The target is an outer membrane protein from Hymenobacter, possibly just one domain of it.

Target sequence: MAEVLALLRQNPQLRLAVQGHTDNVGTAARNQQLSDDRASAVVTELTQAGIAAGRLQTAGFGQTKPLADNSTEEGRAKNRRVELVKL

Starting minibinder: SNEFTFRFKIDFFFDVTEEELEKLIEELLEEGRLEDKEYAEKLIKRFKKALKKGKKVQVFILYREDEDEEEPRPVLLGLLITDKEEEEEEEN

The two are predicted to dock like this:
């Protein structure tokens, strides 16, 4: 819980892009929407915890940036993720 | 990606009851992972409010997954609240 918040609180000038990703199950359009919603939900929790909204941006990439092989459940689980990228 | 990327797995839990959410919070407090009881109380209030408005509520957990770590550590507990779109399947 506190690790992400601690990072942001300890580094007041830090700005992050919150990037959502899915595996390849379902349609690309649906997965784009899911990844957008996931990124937004994470930002909502961070702002509810006191992080200024201007420090955070959201982006959804759907299934377009796989980290691992979608042909296995292990790989799909790794692709279902959120990444925080320094701006 | 670059070295400024922090990667977290995300799990969603569907159809979570208030009682199940409270149990999850209690377990995280027991493990010392949830240090902010005020945040937890606000989370429960948001959960109840969303259900009262008839919205769809999922509970999510972010896990830090380092390359060398076998057991991921929970780092954020939160809510995904959507208007009852009752869209298709929501697991992907």
């Amino acid at each position: 819980m506190a690790e992400v918040l601690a990072l942001l609180r300890q580094n007041p000038q830090l700005r992050l892009a919150v990037q959502g990703h899915t595996d390849n199950v379902g349609t690309a359009a649906r997965n784009q929407q899911l990844s957008d919603d996931r990124a937004s939900a994470v930002v909502t929790e961070l702002t509810q915890a006191g992080i200024a909204a201007g420090r955070l941006q959201t982006a959804g990439f759907g299934q377009t940036k796989p980290l691992a092989d979608n042909s296995t459940e292990e790989g799909r689980a790794k692709n279902r993720r959120v990444e925080l990228v320094k701006l | 990606s670059n070295e400024f990327t922090f990667r977290f797995k995300i799990d969603f839990f569907f159809d979570v009851t208030e009682e199940e959410l409270e149990k999850l919070i209690e377990e995280l407090l027991e493990e010392g992972r949830l240090e902010d009881k005020e945040y937890a109380e606000k989370l429960i209030k948001r959960f109840k409010k969303a259900l009262k408005k008839g919205k769809k509520v999922q509970v999510f957990i972010l896990y830090r997954e380092d390359e060398d770590e076998e057991e991921p550590r929970p780092v954020l507990l939160g809510l995904l609240i959507t208007d009852k779109e009752e869209e298709e399947e929501e697991e992907n």

All structures and binding outcomes here are predictions drawn from computed models of the interface, not measurements.

F8N changes a residue on the binder's first strand that packs against target V4 and L84 and shares a backbone hydrogen bond with target V82. As a result, much of the predicted affinity is lost, and the model cannot place the binder reliably. A small polar amide is probably a poor substitute for a ring on this hydrophobic patch.

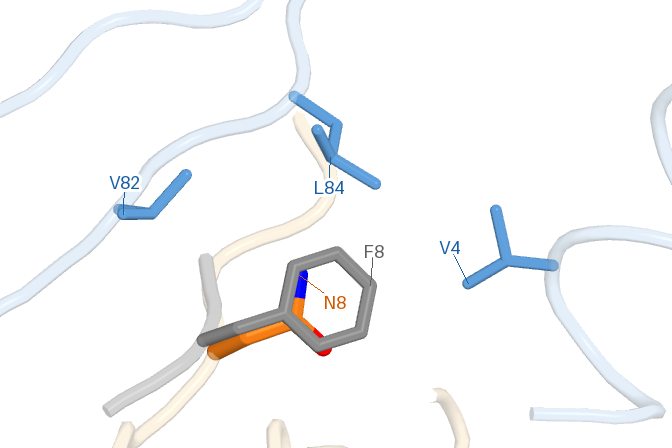
F8N beside target V4, V82 and L84, with the old side chain in gray, the new one in orange and target residues in blue. Throughout, dashed lines are the polar contacts of just the one model drawn; some don't hold up in repeat predictions, and the text doesn't count them.

F12W/R46H/R64Y/N92H changes F12, which lies against target R38, and the salt bridges from R46 to target E45 and R64 to target E3. The terminal N92 hydrogen-bonds to target V25 and N31. This variant is predicted to bind more weakly than the template, still the starting design. W12 adds contact with target R80, but both salt bridges go and H92 merely rests on target V25. The lost polar pairings plausibly outweigh the extra packing.

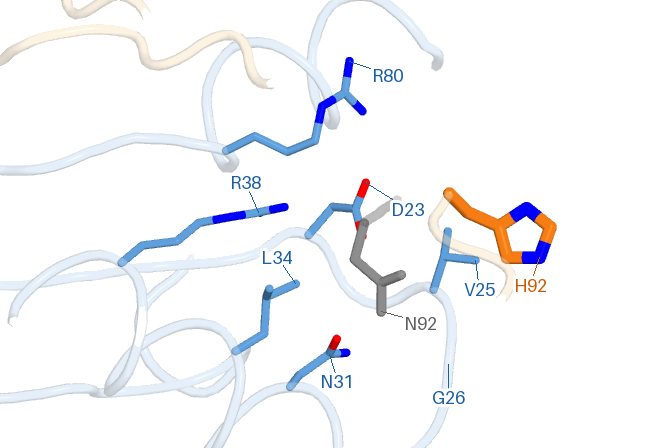
N92H with target D23, V25, N31 and L34 among the surrounding residues.

Y39V/R46K/L76I/L79V alters residues that all touch target E45: Y39 by a hydrogen bond, R46 by a salt bridge, L76 by packing and L79 through its backbone. In modelled binding, the variant is far inferior to the template, with no dependable pose. Valine cannot replace the tyrosine's hydrogen bond, though any of these mutations could contribute.

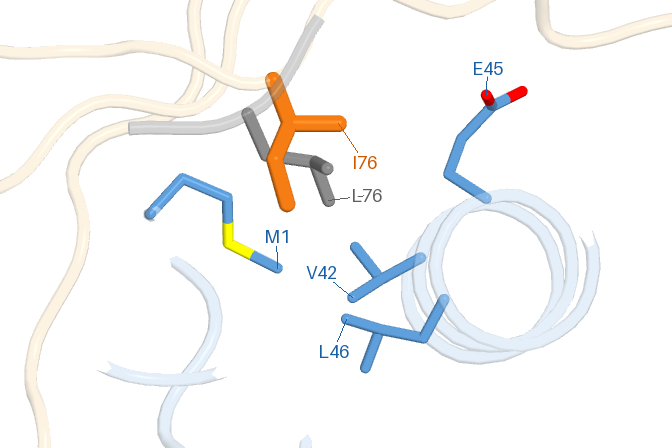
L76I near target M1, V42, E45 and L46.

E87D shortens an acidic residue in the binder's tail that only grazes target R30. Under this mutation, predicted affinity hardly moves, and the template stays. D87 keeps the charge and the same faint contact, so little changes at the interface.

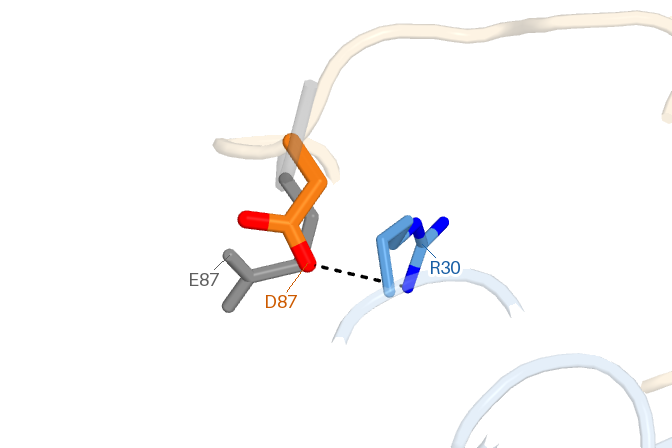
E87D beside target R30.

In T5K/Y39H/R46A/L62V, the old T5 lies on target E83 and V85, Y39 and R46 hold target E45, and L62 packs on target V42 and V82. The variant's computed affinity comes out far behind the template's, and its placement is uncertain. Losing the R46 salt bridge while trimming hydrophobic bulk at 62 is one possible explanation.

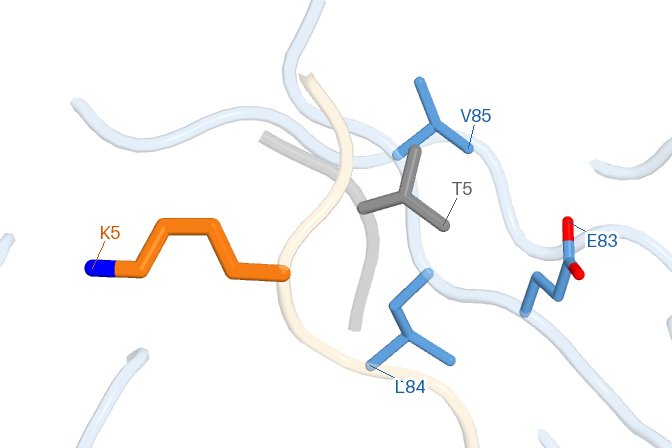
T5K, overlaid on the earlier pose, near target E83, L84 and V85.

F4E/L34Y/L76K/L77N replaces F4, which packs and pairs backbones with target K86, and L76, which contacts target M1 and E45. Binder L34 and L77 only brush the target. The predicted change in binding is a large decrease, without a trustworthy pose. Exchanging several hydrophobic side chains for charged or polar ones may disturb both the interface and the binder's fold.

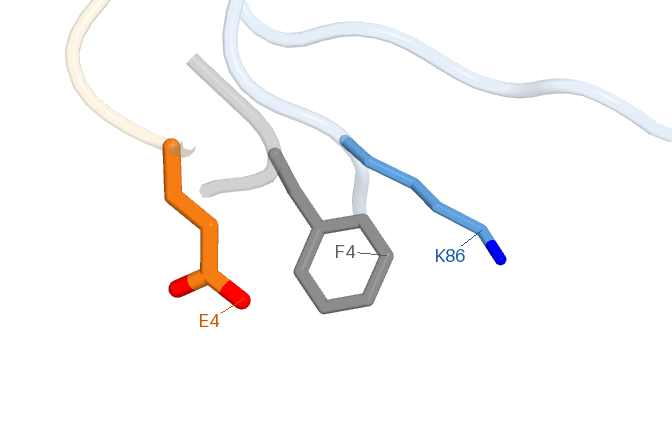
F4E, overlaid on the earlier pose, beside target K86.

F6Y/F60Y/G78A/E90D adds hydroxyls to F6, which sits on target L7 and L84, and F60, which covers target A41, V42 and E45. Binder G78 and E90 make only marginal contact. Together these mutations cost a great deal of predicted affinity, and no convincing complex emerges. Burying hydroxyls or crowding position 78 could each be responsible.

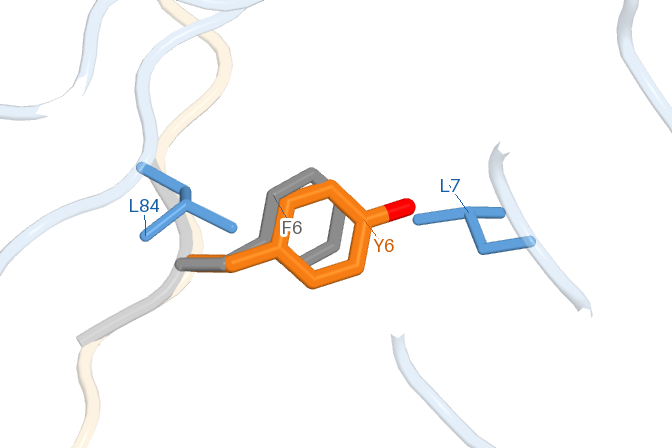
F6Y next to target L7 and L84.

L79E changes a residue on the binder's third strand whose backbone hydrogen-bonds to target E45. This binder is expected to bind much more weakly than the template, and it finds no reliable pose. The new carboxylate may repel target E45 or, since the leucine's contact is through its backbone, upset the binder's own packing.

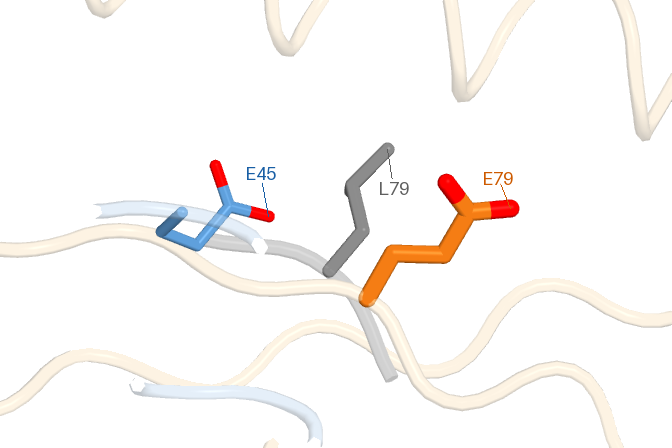
L79E, overlaid on the earlier pose, near target E45.

L43W/F60W/L76D/L79I again centers on target E45, which L43 skims, F60 and L76 pack against, and L79 hydrogen-bonds. For binding the target, the prediction puts it far below the template and leaves the pose unresolved. The tryptophans may be too bulky, and D76 could bring a like charge close to target E45.

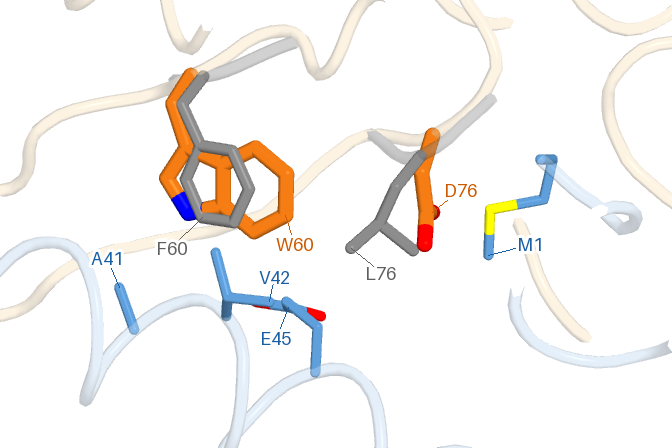
L76D and F60W, overlaid on the earlier pose, with target M1, A41, V42 and E45.

F6M/R7E/L80E/E87M replaces F6 on target L7 and L84, R7 in its salt bridge with target E83, L80 on target D37 and A41, and E87 at the fringe of target R30. Modelled affinity stays about level, and the template is kept. M6 retains the backbone bond to target L84 but loses the packing, while E7 and E80 sit near like charges on target E83 and D37. The contacts do not explain why this is tolerated.

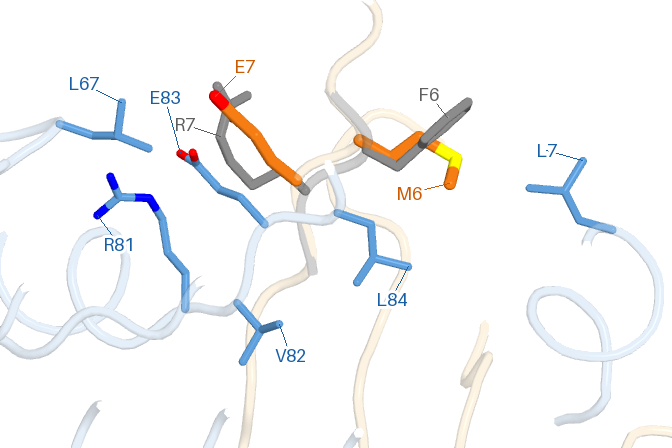
R7E and F6M near target L7, R81, E83 and L84.

G78K puts a long side chain on the third strand, where glycine only just reaches target E45. Its predicted affinity falls far short of the template's, with no settled pose. Lysine might seem a natural partner for that glutamate, but there may be little room for any side chain here, which would also fit the variant containing G78A.

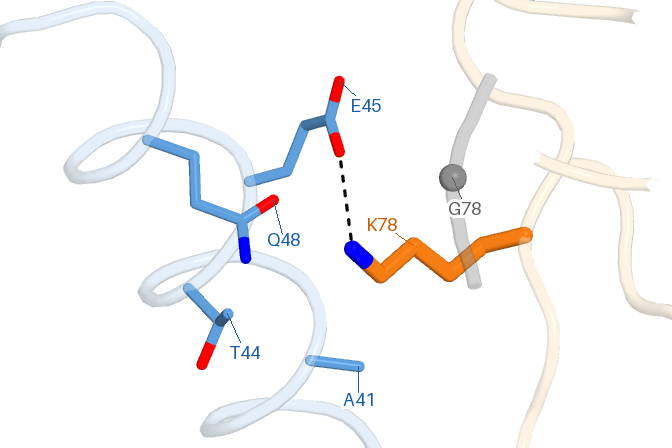
G78K facing target A41, T44, E45 and Q48.

R73S removes a binder loop arginine that forms a salt bridge with target E3. The computed change in binding is an increase, and this variant becomes the template. S73 has no lasting contact, and backbone bonds from binder I10 and V75 disappear, but P74 now packs on target A2 and L76 on target L46. The smaller residue seems to let the loop settle against the target's N-terminus.

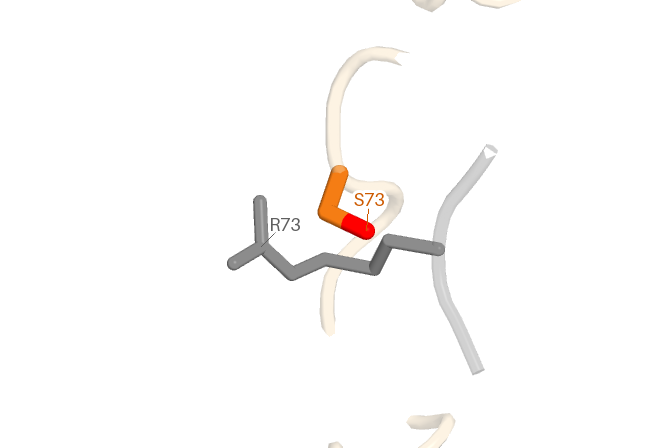
R73S, with the old binder overlaid on the new pose and no target residue close enough to draw.

F8L/K9F/R46L/L77M changes F8 on target V4 and L84, the R46 salt bridge to target E45, and the lightly touching K9 and L77. The result is a large loss of predicted affinity relative to the new template. F9 reaches target K78, but L8 no longer packs on target V4 and binder L46 has no steady partner. Weakening both the hydrophobic patch and the hold on target E45 is the likely cause.

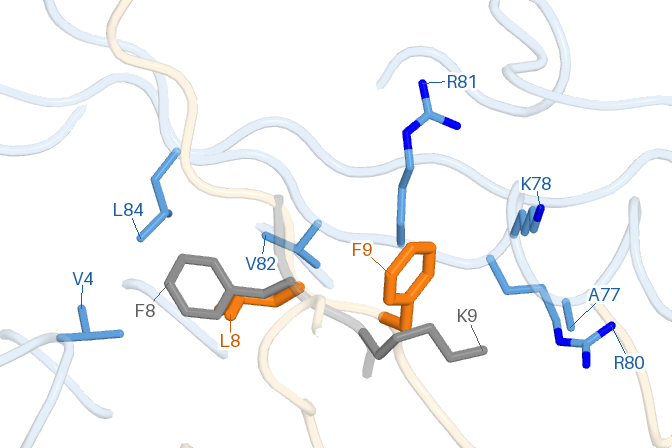
F8L and K9F with target V4, K78, V82 and L84 among their neighbors.

F8Y adds just a hydroxyl to the ring lying on target V4 and L84. This variant is predicted to bind less tightly than the template. Y8 keeps the phenylalanine's contacts, yet packing by binder R64, P74 and L76 is lost. The hydroxyl may nudge the partners apart, suggesting that this site prefers a wholly nonpolar ring.

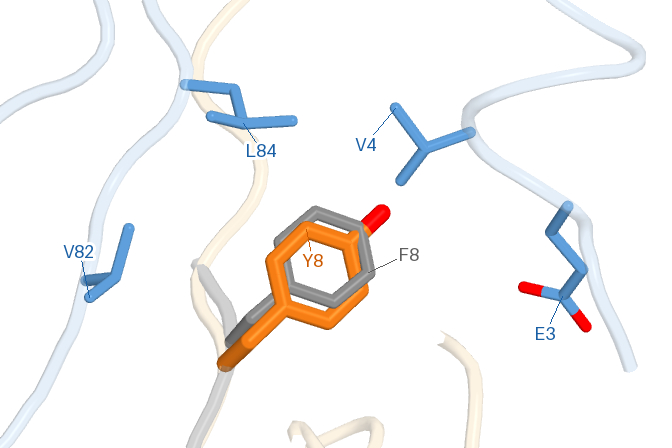
F8Y beside target E3, V4, V82 and L84.

In I10V/E35D/K42R/T82I, the old I10 packs on target R81 and V82, E35 and K42 graze target M1 and Q48 respectively, and T82 has no stable contact. In modelled binding, the variant is superior to the template and replaces it, with R73S retained.

The pose shifts. V10 packs on target V42 and V82 and pairs with the latter's backbone, while D35 hydrogen-bonds to the backbone of target M1. R42 and I82 contribute little directly. Binder F8 gains target E3 and L7 and F12 gains target V42, while F4 and F6 give up their backbone bonds. The strand apparently seats better this way, though no single mutation can be credited.

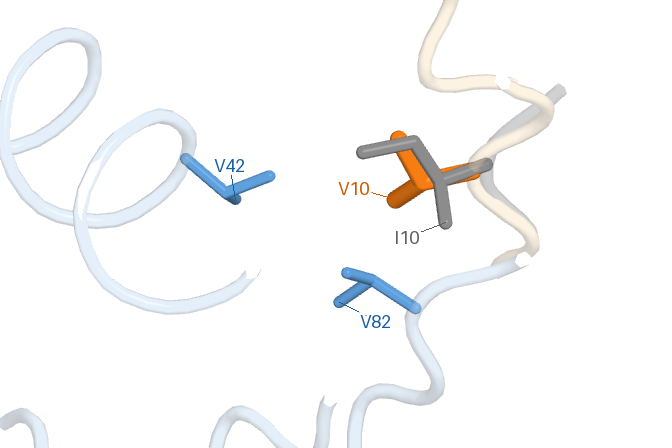
I10V near target V42 and V82, with the old binder overlaid on the new pose.

D35A/L62V/V75I/E87R changes D35, bonded to target M1, and L62, now on target V4 and L84. V75 skims target A2, and E87 now forms a salt bridge with target R30. Under these mutations, predicted affinity moves downward. A35 loses the hydrogen bond, V62 no longer reaches target L84, and R87 brings like charge to target R30 despite a backbone bond. Any of these could account for the drop.

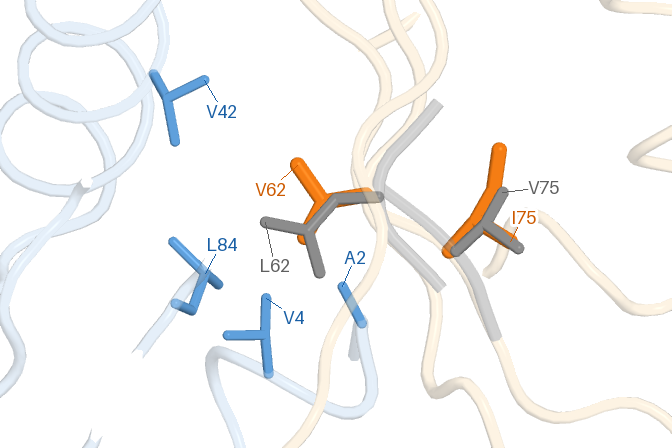
L62V and V75I with target A2, V4, V42 and L84.

V10F/L79I/L80S/E91D alters V10 on target V42 and V82, L79 at the margin of target A41 and E45, L80 on target D37, R38 and A41, and E91, salt-bridged to target R76. Its computed affinity trails the template's. F10 pairs with target R80 instead of V82, S80 and D91 keep only faint contacts, and the backbone bonds of binder F4 and F6 return. The larger residue at 10 may push the strand back toward its earlier position.

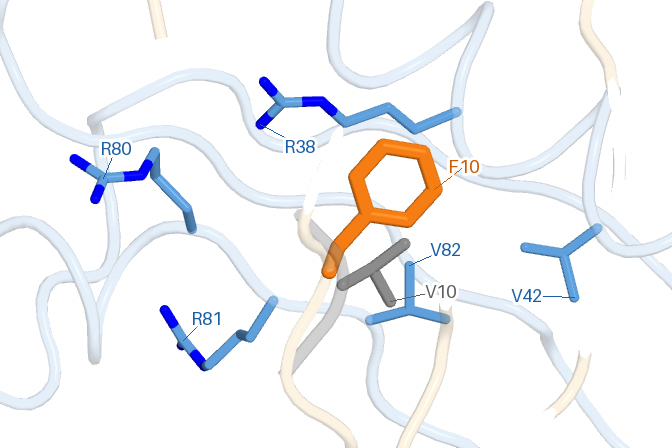
V10F near target R38, V42, R80, R81 and V82, with the old binder overlaid on the new pose.

E31K reverses a charge on the binder's first helix, at a position with no steady target contact. Predicted binding decreases sharply. K31 has no stable partner either, yet the pose shifts, and binder F8 loses target E3 and L7 while V10 loses target V42. Direct contacts at 31 cannot explain this, so the effect may be electrostatic or act through the binder's fold.

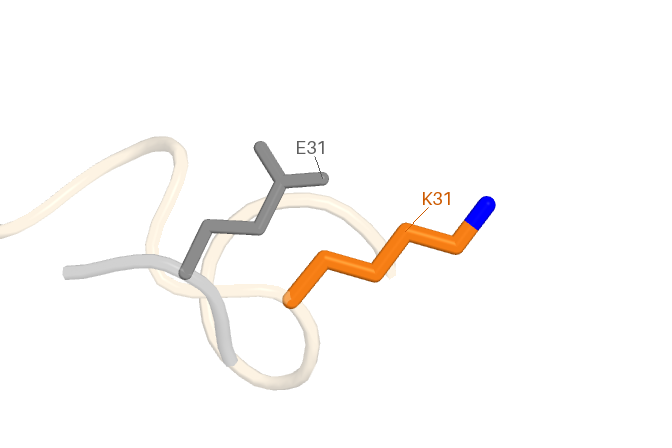
E31K, with no target residue close enough to draw.

S73R restores arginine where serine now packs on target E3. As a result, predicted affinity drops steeply. The old salt bridge does not re-form, the pose shifts, and binder F8 and V10 lose the same packing as with E31K. Both swaps at 73 suggest that this loop fits better with the small residue.

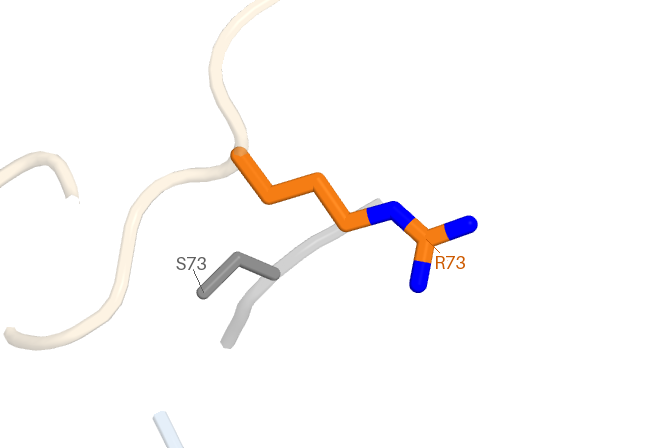
S73R, with the old binder overlaid on the new pose and no target residue close enough to draw.

The best design overall carries I10V/E35D/K42R/R73S/T82I. It is predicted to bind far better than the starting design, with a confidently modelled interface.

Final sequence: SNEFTFRFKVDFFFDVTEEELEKLIEELLEEGRLDDKEYAERLIKRFKKALKKGKKVQVFILYREDEDEEEPSPVLLGLLIIDKEEEEEEEN

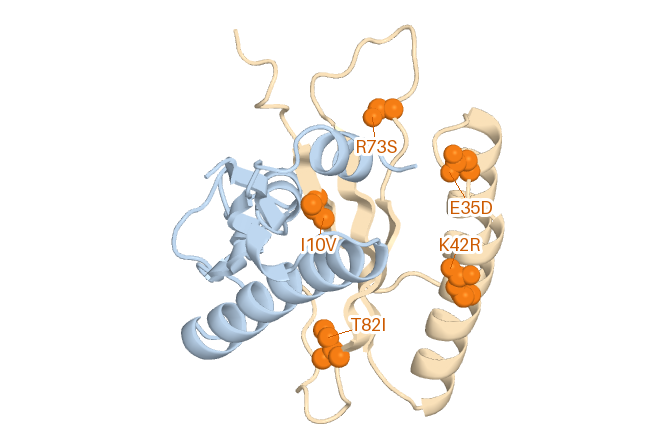
The final complex, with the target in pale blue, the binder in pale orange and side chains that differ from the start as orange spheres.

The predictions favor a hydrophobic face covering target V4, L7, V42, V82 and L84. On the binder, that means phenylalanine at 8, where both asparagine and tyrosine fare worse. The best design supports it with a compact valine at 10, paired with the backbone of target V82, and with F12, F60, L62 and L76, although these are only varied in combinations.

Around that face, the models favor Y39 and R46 holding target E45, R64 pairing with target E3, and D35 bonding to target M1. In the tail, E87 and E91 meet target R30 and R76, and N92 supplies hydrogen bonds. The evidence for these also comes mostly from grouped mutations. Position 73 is better as serine than arginine, even at the price of a salt bridge.

The predictions argue against lysine in place of binder G78, an acid in place of L79, and lysine in place of E31. None of these positions has much side-chain contact with the target, yet each mutation alone sharply lowers predicted binding.